Design review of a nanobody against a Streptomyces NUDIX hydrolase

Target, NUDIX hydrolase: MDDDARRAWSRTVAYFRCLDEHATHRHHFRHTDEDGNHWYFEAVPDRDELVVIKQPEVTGSGRLLRYSWQHLEDAHGFLTDQPIDPAEDPVETVTAEEFGRVWAG

Starting nanobody, numbered sequentially like the target: EVQLVESGGGVVQPGRSLRLSCAASGFKFGWYAMHWVRQAPGKGLEWIGNIRRLLGANYNPSLKSLVTISRDDSTNTLYLQMNSLRAEDTAIYYCARNSSPSGSPDVDYFAYWGKGTLVTVSS

Predicted starting complex, target first:
């Protein structure tokens, strides 16, 4: 990883970490794909956007993938930087309890 | 329904450049890692690379110097720029998406594929 990429990565970690540590309200969503699989998101407000700060996924093989400021990406995927728009996006609201169970694995 | 449509293929002389496009519809394009894969005649599938939000594109090491992947989320389009094309780059080129918002480079886990666009490098 070159120096410019390392600095960009560090700024990105700091941004998401700050949102996670200072959030006053958290929203939880599930996205159901065309095959009926579910992905989950924890999002927090940043200005007029809902920014995803935690993203658990259970793959078809049963592997749990977790993305957050502590683990932004790997060979399998990455934390989305697309904010959630509940009015336009294919998501449904879920409880913090349901999200927490998925996140804990 | 998820649709991926590649275009930009054709016959091109060795040493030239070519830019392929993949038009995506039926899903929120910006949520997913997007992949390029090719298949030369009589060969297996060869993963070219993907593109991610924060660390950019990740490439097959054997192709890294020859290709550039980019995406335009405002037009739901994935691009593959190929430079200094050789006869061995003749292949059908596919774009693909995983089933999840993030993605594995393992082609066995690609849920959605385009029909491909043929690139023939020939004098």
């Amino acid at each position: 990883m070159d120096d410019d990429a390392r600095r960009a990565w560090s700024r990105t970690v700091a941004y998401f970490r700050c949102l996670d540590e200072h959030a006053t309200h958290r929203h939880h969503f599930r996205h159901t794909d065309e095959d009926g699989n579910h992905w989950y998101f924890e999002a927090v407000p940043d200005r007029d956007e809902l920014v995803v700060i935690k993203q658990p996924e259970v793959t078809g093989s049963g592997r749990l993938l977790r993305y957050s400021w502590q683990h932004l990406e790997d060979a399998h995927g990455f934390l989305t930087d697309q904010p959630i728009d509940p009015a336009e996006d294919p998501v449904e609201t879920v409880t913090a309890e349901e999200f927490g169970r998925v996140w804990a694995g | 329904e998820v649709q991926l449509v590649e275009s930009g293929g054709g016959v091109v002389q060795p040493g030239r450049s070519l830019r392929l496009s993949c038009a995506a519809s039926g899903f929120k394009f910006g949520w997913y890692a997007m992949h390029w894969v090719r298949q030369a005649p009589g060969k297996g599938l060869e993963w070219i690379g993907n593109i991610r939000r924060l660390l950019g594109a990740n490439y097959n090491p054997s192709l890294k110097s020859l290709v550039t992947i980019s995406r335009d989320d405002s037009t739901n389009t994935l691009y593959l720029q190929m430079n200094s094309l050789r006869a061995e780059d003749t292949a059908i080129y596919y774009c693909a998406r995983n089933s999840s918002p993030s993605g594995s480079p393992d082609v066995d886990y690609f849920a959605y594929w385009g029909k491909g666009t043929l690139v023939t490098v020939s004098s």

Every structure and binding outcome here was predicted by computation, not measured.

Step 1. Ile51Val + Ser99Met ranked worse than the starting design and was dropped. Binder Ile51 in CDR2 had no consistent contact, while Ser99 in CDR3 only grazed target Asp33. The longer methionine may have fitted poorly, but the variant could not be placed reliably, and either substitution could have been responsible.

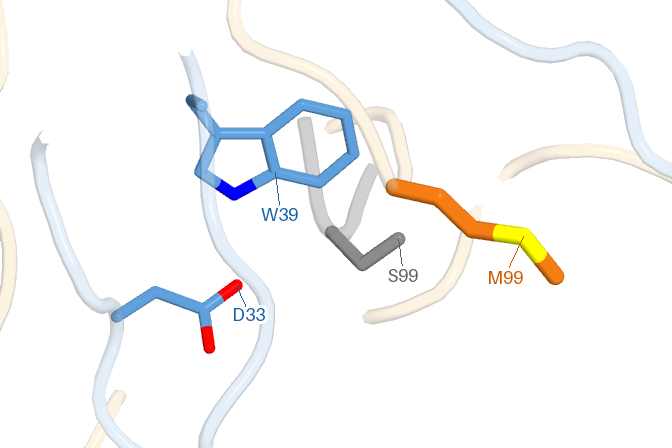
Ser99Met is shown with the old side chain gray, the new one orange, and target Asp33 and Trp39 blue. Throughout, dashed lines are the polar contacts of just the one model drawn; the text goes by what most predictions agree on, which may be fewer bonds.

Step 2. Asp108Asn left the ranking about level and was not adopted. Neither side chain at this CDR3 position engaged the target, which suggested that the charge mattered little. Binder Lys28 lost a hydrogen bond to the backbone of target Pro83 at no evident cost.

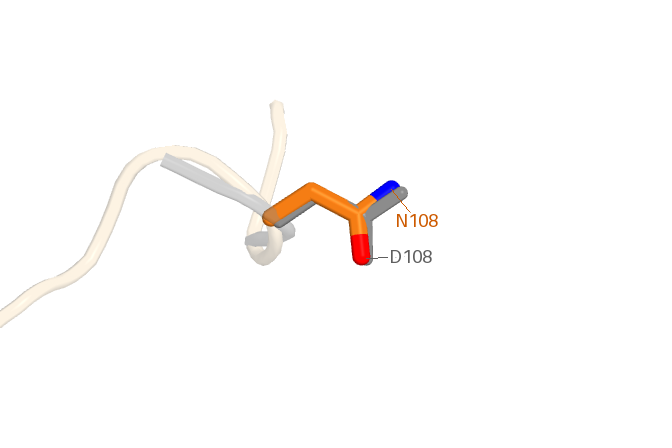
Asp108Asn is shown with the old binder laid onto the new pose and no target residue near enough to draw.

Step 3. For Pro101Phe, the predicted effect was roughly neutral, and proline stayed. This CDR3 residue had rested against target Trp39. The variant's pose was uncertain, leaving open whether phenylalanine could pair with that aromatic ring.

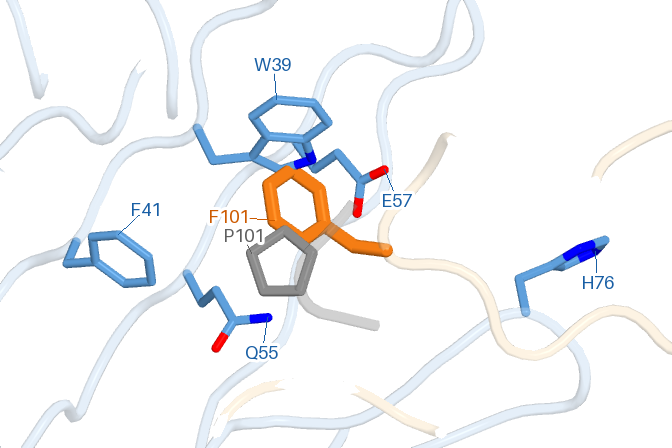
Pro101Phe is laid onto the earlier pose beside target Trp39, Phe41 and His76.

Step 4. Gly30Arg + Arg52His was expected to be a weaker binder and was set aside. Binder Gly30 in CDR1 had brushed target Thr80 and Gln82, while Arg52 in CDR2 formed a salt bridge with target Glu73. Histidine, shorter and mostly uncharged, probably could not replace that bridge, although no dependable pose emerged and the new arginine may also have contributed.

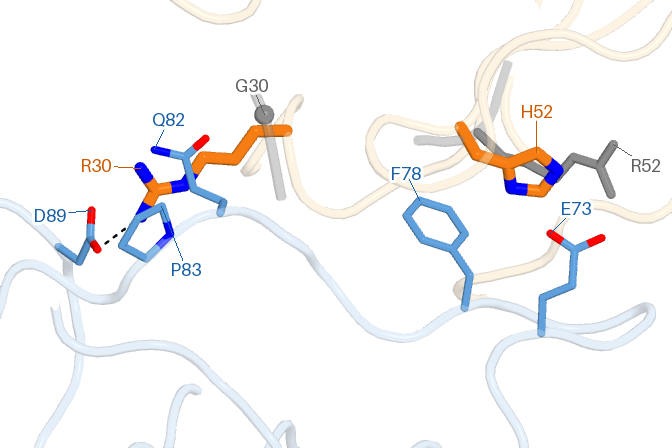
Gly30Arg + Arg52His appears with target Glu73, Phe78 and Gln82.

Step 5. Leu55Phe + Pro101Ser ranked better and became the working design. In CDR2, Phe55 kept leucine's contacts with target Trp9 and Glu73 and also reached target Leu72, while binder Ser101 still lay against target Trp39. The larger ring plausibly covered this partly hydrophobic patch more fully, though its contribution was not isolated. Elsewhere, binder Lys28 lost its hydrogen bond to target Pro83, and binder Arg53 its packing against target Phe78.

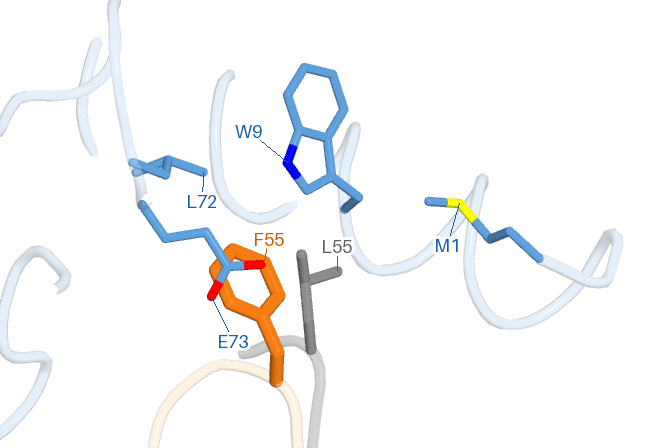
Leu55Phe appears with target Trp9, Leu72 and Glu73.

Step 6. Arg52Trp + Ser102Thr had a strongly negative predicted effect and was discarded. Binder Arg52 had paired with target Glu73 and leaned on target Phe78. Ser102 in CDR3 had hydrogen-bonded to the backbone of target Ala75 and touched target His76. Lost charge or added bulk could have disrupted these contacts, but the modelled complex was too uncertain to tell.

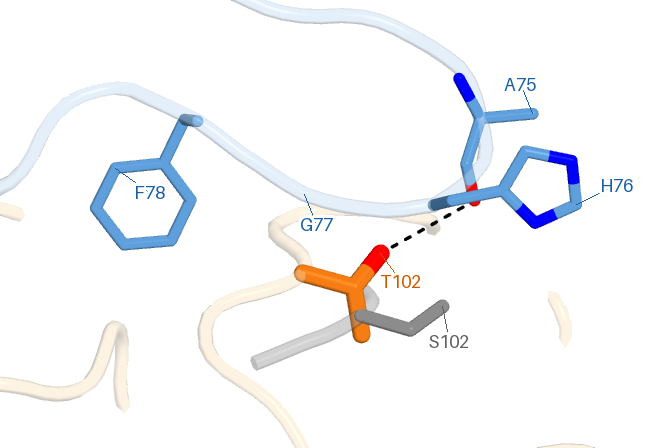
Ser102Thr is drawn beside target Ala75, His76, Gly77 and Phe78.

Step 7. Phe27Arg ranked worse, so phenylalanine remained. This CDR1 residue had only skimmed target Glu34, and the variant had no reliable pose, so contacts did not explain the result. Phenylalanine here often supports the loop's fold, a role that arginine may have filled poorly.

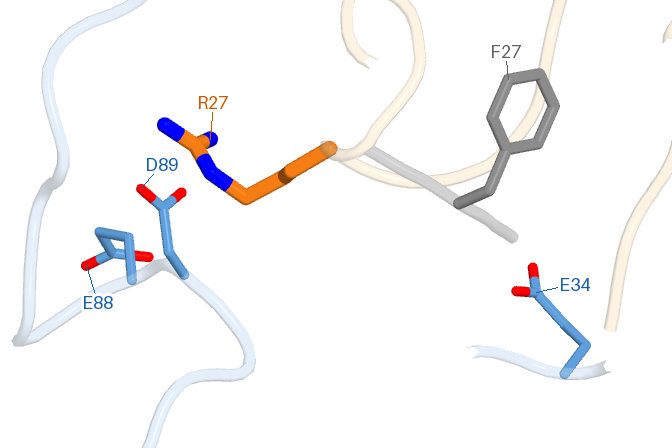
Phe27Arg is laid onto the earlier pose near target Glu34, Glu88 and Asp89.

Step 8. Arg52His + Ser99Asn was expected to be a much weaker binder and was rejected. It removed the arginine that paired with target Glu73 and altered binder Ser99, which by then touched target Asp35 and bonded through its backbone to target Asn37. Disturbing both sites may have compounded the loss, though the variant could not be positioned with confidence.

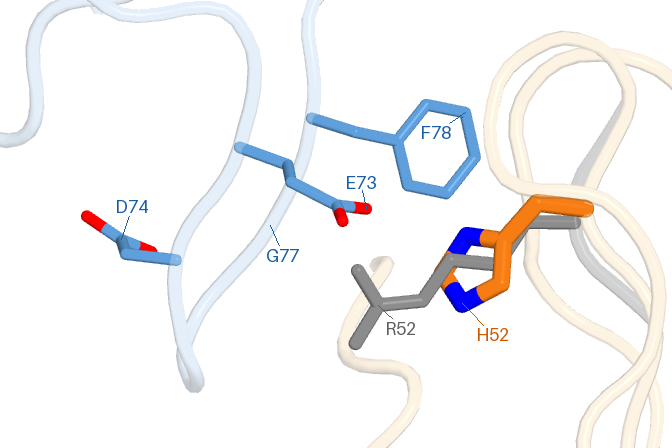
Arg52His is laid onto the earlier pose near target Glu73, Asp74 and Phe78.

Step 9. The predicted effect of Asn98Gln was positive, and it was carried forward. Asparagine at this CDR3 position had made no lasting contact, whereas glutamine hydrogen-bonded to the backbone of target Ala75 and His76. One extra methylene apparently brought the amide within reach. Binder Ser99 also gained side-chain hydrogen bonds to target Asp35 and Asn37, although a few other CDR3 contacts lapsed.

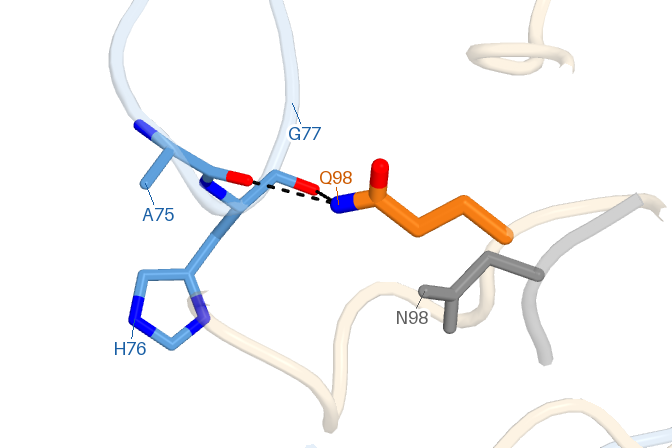
Asn98Gln appears with target Ala75, His76 and Gly77.

Step 10. Arg53Ser ranked better and joined the working design. The CDR2 arginine had packed against target Phe78 and Asp81, forming a salt bridge with the latter, while serine simply hydrogen-bonded to that aspartate. A short polar group may have satisfied the carboxylate without the cost of confining a long, flexible side chain.

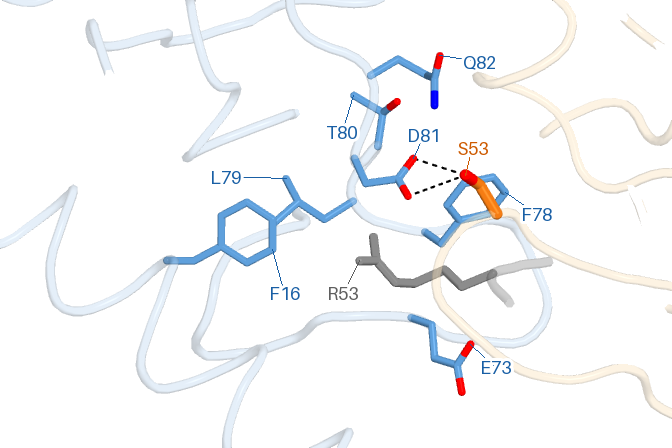
Arg53Ser is drawn with target Phe78, Leu79 and Asp81.

Step 11. Ala33Thr + Leu54Ile had a negative predicted effect and was not kept. In CDR1, threonine merely brushed target Phe78, as alanine had. In CDR2, isoleucine retained leucine's contact with target Asp81 but lost target Leu79, perhaps because it branches closer to the backbone. CDR3 also lost hydrogen bonds to target Asn37 and His76, and neither substitution could be blamed alone.

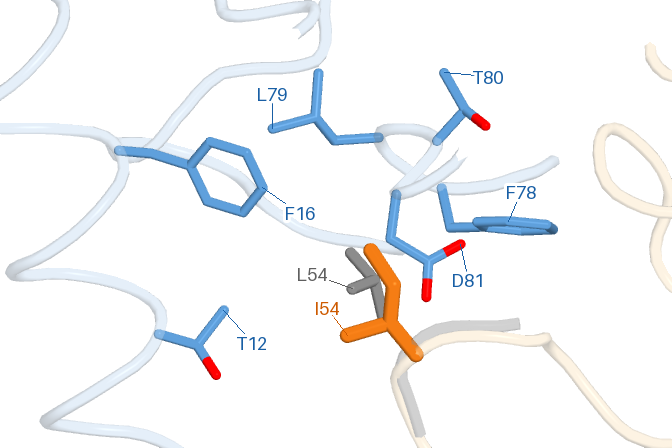
Leu54Ile appears with target Phe16, Leu79 and Asp81.

Step 12. Gln98Met + Ser100Lys ranked worse, leaving the working design unchanged. Methionine gave up glutamine's hydrogen bond to the backbone of target Ala75. Nearby in CDR3, Lys100 replaced serine's hydrogen bond to target Glu57 with a salt bridge and reached target Leu65. These gains may have been outweighed by the missing amide and by binder Ser99's lost bond to target Asn37, though lysine itself could have been unfavorable.

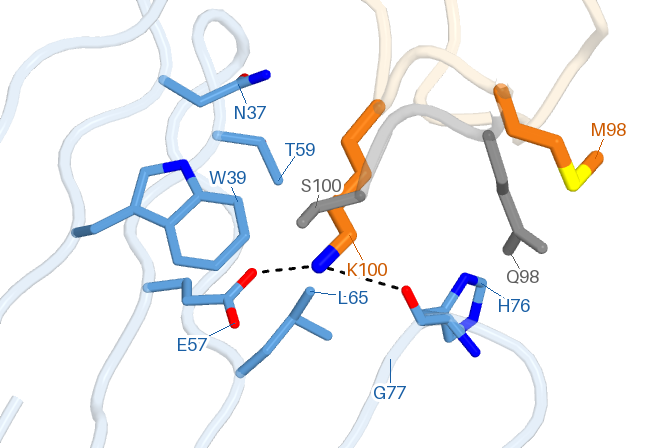
Gln98Met + Ser100Lys is shown with target Asn37, Glu57, Leu65 and His76.

Step 13. Ser99Arg + Tyr112Asn was expected to be a weaker binder, and both CDR3 substitutions were dropped. Arginine lost serine's hydrogen bonds to target Asp35 and Asn37 and formed no salt bridge despite the acidic surroundings. Asparagine lost tyrosine's packing against target Glu34 and its bond to that residue's backbone. Either loss could have accounted for the decline.

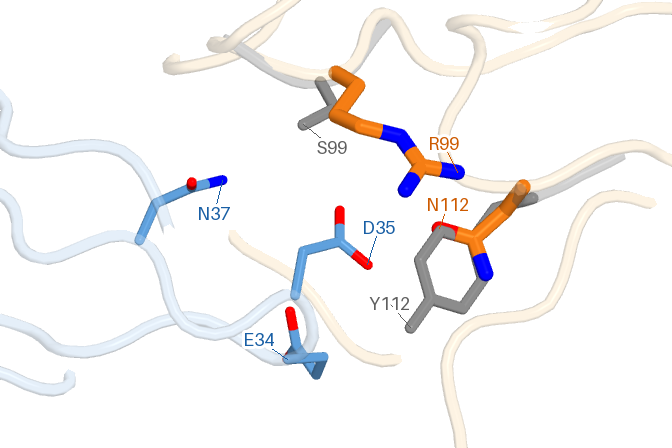
Ser99Arg + Tyr112Asn appears with target Glu34, Asp35 and Asn37.

Step 14. Gln98Asp ranked far worse, so glutamine stayed. The bond to the backbone of target Ala75 disappeared, as did bonds from binder Ser99 and Ser100 to target Asp35 and His76, respectively. Aspartate is shorter and lacks the amide donor, and its charge was probably unwelcome against this acidic surface.

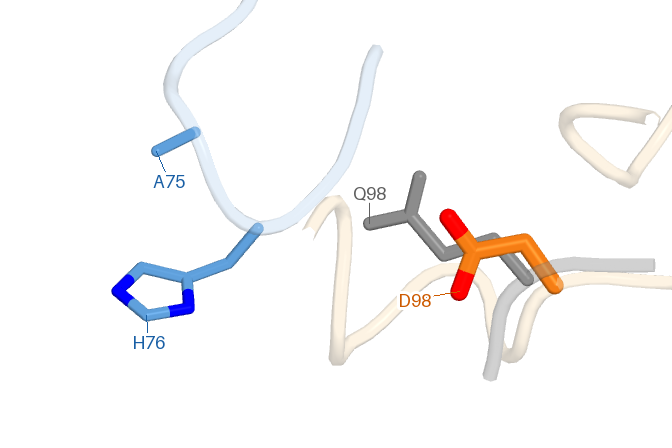
Gln98Asp is drawn beside target Ala75 and His76.

Step 15. With Trp31Gln, the predicted effect was strongly negative, and tryptophan was retained. Its CDR1 ring had nestled among target His31, Trp39, Phe41, Thr80, Pro90 and Val91. The variant gave no trustworthy pose, but a smaller, polar side chain presumably could not fill this largely hydrophobic pocket.

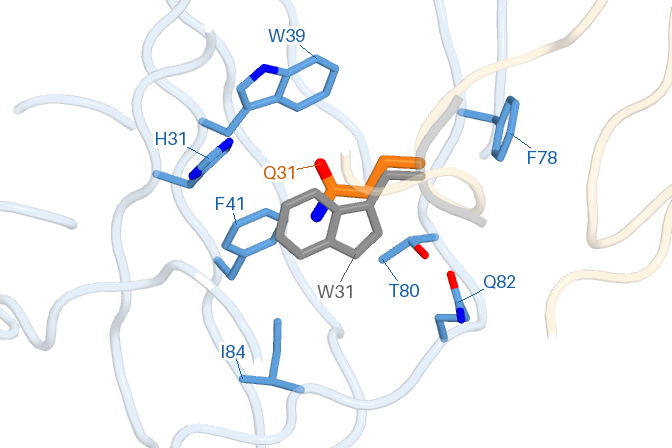
Trp31Gln appears with target His31, Trp39, Phe41 and Thr80.

Step 16. Ala33Tyr + Arg52Ser was expected to be a stronger binder and was adopted. Where alanine had scarcely reached target Phe78, tyrosine packed along target His76, Gly77 and Phe78 and hydrogen-bonded to target Glu73 and the Asp74 backbone. Those polar partners had belonged to binder Arg52, whose serine replacement kept only the contact with target Phe78. Serine may have made room for tyrosine to take over, which would explain why earlier replacements of this arginine, lacking such compensation, had fared badly.

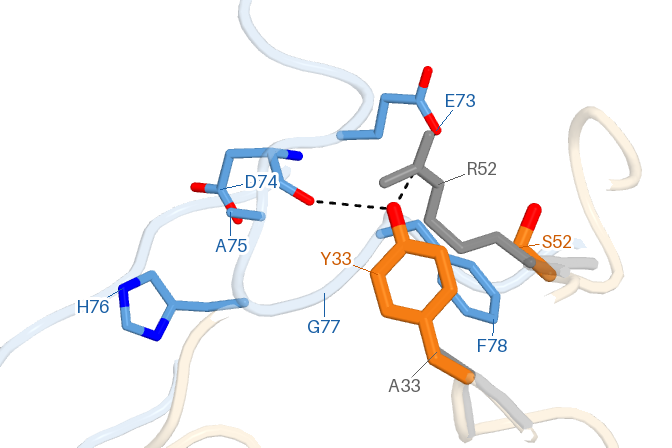
Ala33Tyr + Arg52Ser is shown along target Glu73 through Phe78.

Step 17. Ser53Arg ranked worse and was not carried forward. The restored arginine lay against target Phe78 and Asp81 and bonded to the backbone of target Leu79, but serine's hydrogen bond to the aspartate was gone. Binder Ser52, Leu54 and Phe55 each lost some packing, suggesting that the long side chain crowded CDR2, consistent with step 10.

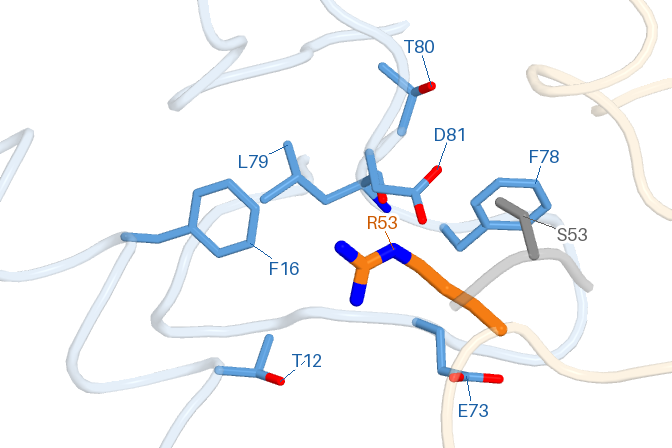
Ser53Arg is shown near target Phe78, Leu79 and Asp81, with the old binder laid onto the new pose.

The best design came from step 16 and carried Ala33Tyr + Arg52Ser + Arg53Ser + Leu55Phe + Asn98Gln + Pro101Ser. It ranked far better than the start, with a confidently predicted interface.

Final nanobody: EVQLVESGGGVVQPGRSLRLSCAASGFKFGWYYMHWVRQAPGKGLEWIGNISSLFGANYNPSLKSLVTISRDDSTNTLYLQMNSLRAEDTAIYYCARQSSSSGSPDVDYFAYWGKGTLVTVSS

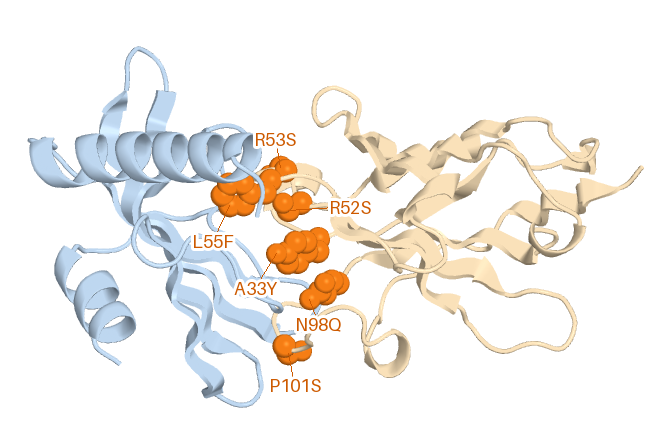
The final complex is shown with the target pale blue, the binder pale orange and the side chains that differ from the start as orange spheres.

Overall, the predictions favored aromatic anchors surrounded by neutral hydrogen-bonding groups. Single substitutions gave the clearest support to binder Trp31 in the pocket around target Trp39 and Phe41, binder Gln98 reaching the backbone of target Ala75, and a small binder Ser53 beside target Asp81. Paired substitutions supported, less directly, binder Phe55 against target Trp9 and Leu72, and binder Tyr33 with Ser52 along the target's Glu73 to Phe78 loop. Binder Leu54, Ser99, Ser100 and Tyr112 also appeared worth keeping, though none was varied alone.

Binder Lys28 and Arg97 supplied modelled salt bridges, the first to target Asp89 and the second to target Glu34 and Asp35, but were never substituted. Despite that acidic surface, every variant that introduced arginine or lysine ranked worse. The predictions also argued against a polar replacement for binder Trp31, an acid at position 98, a larger side chain at 99, and removing target Glu73's polar partner without supplying another.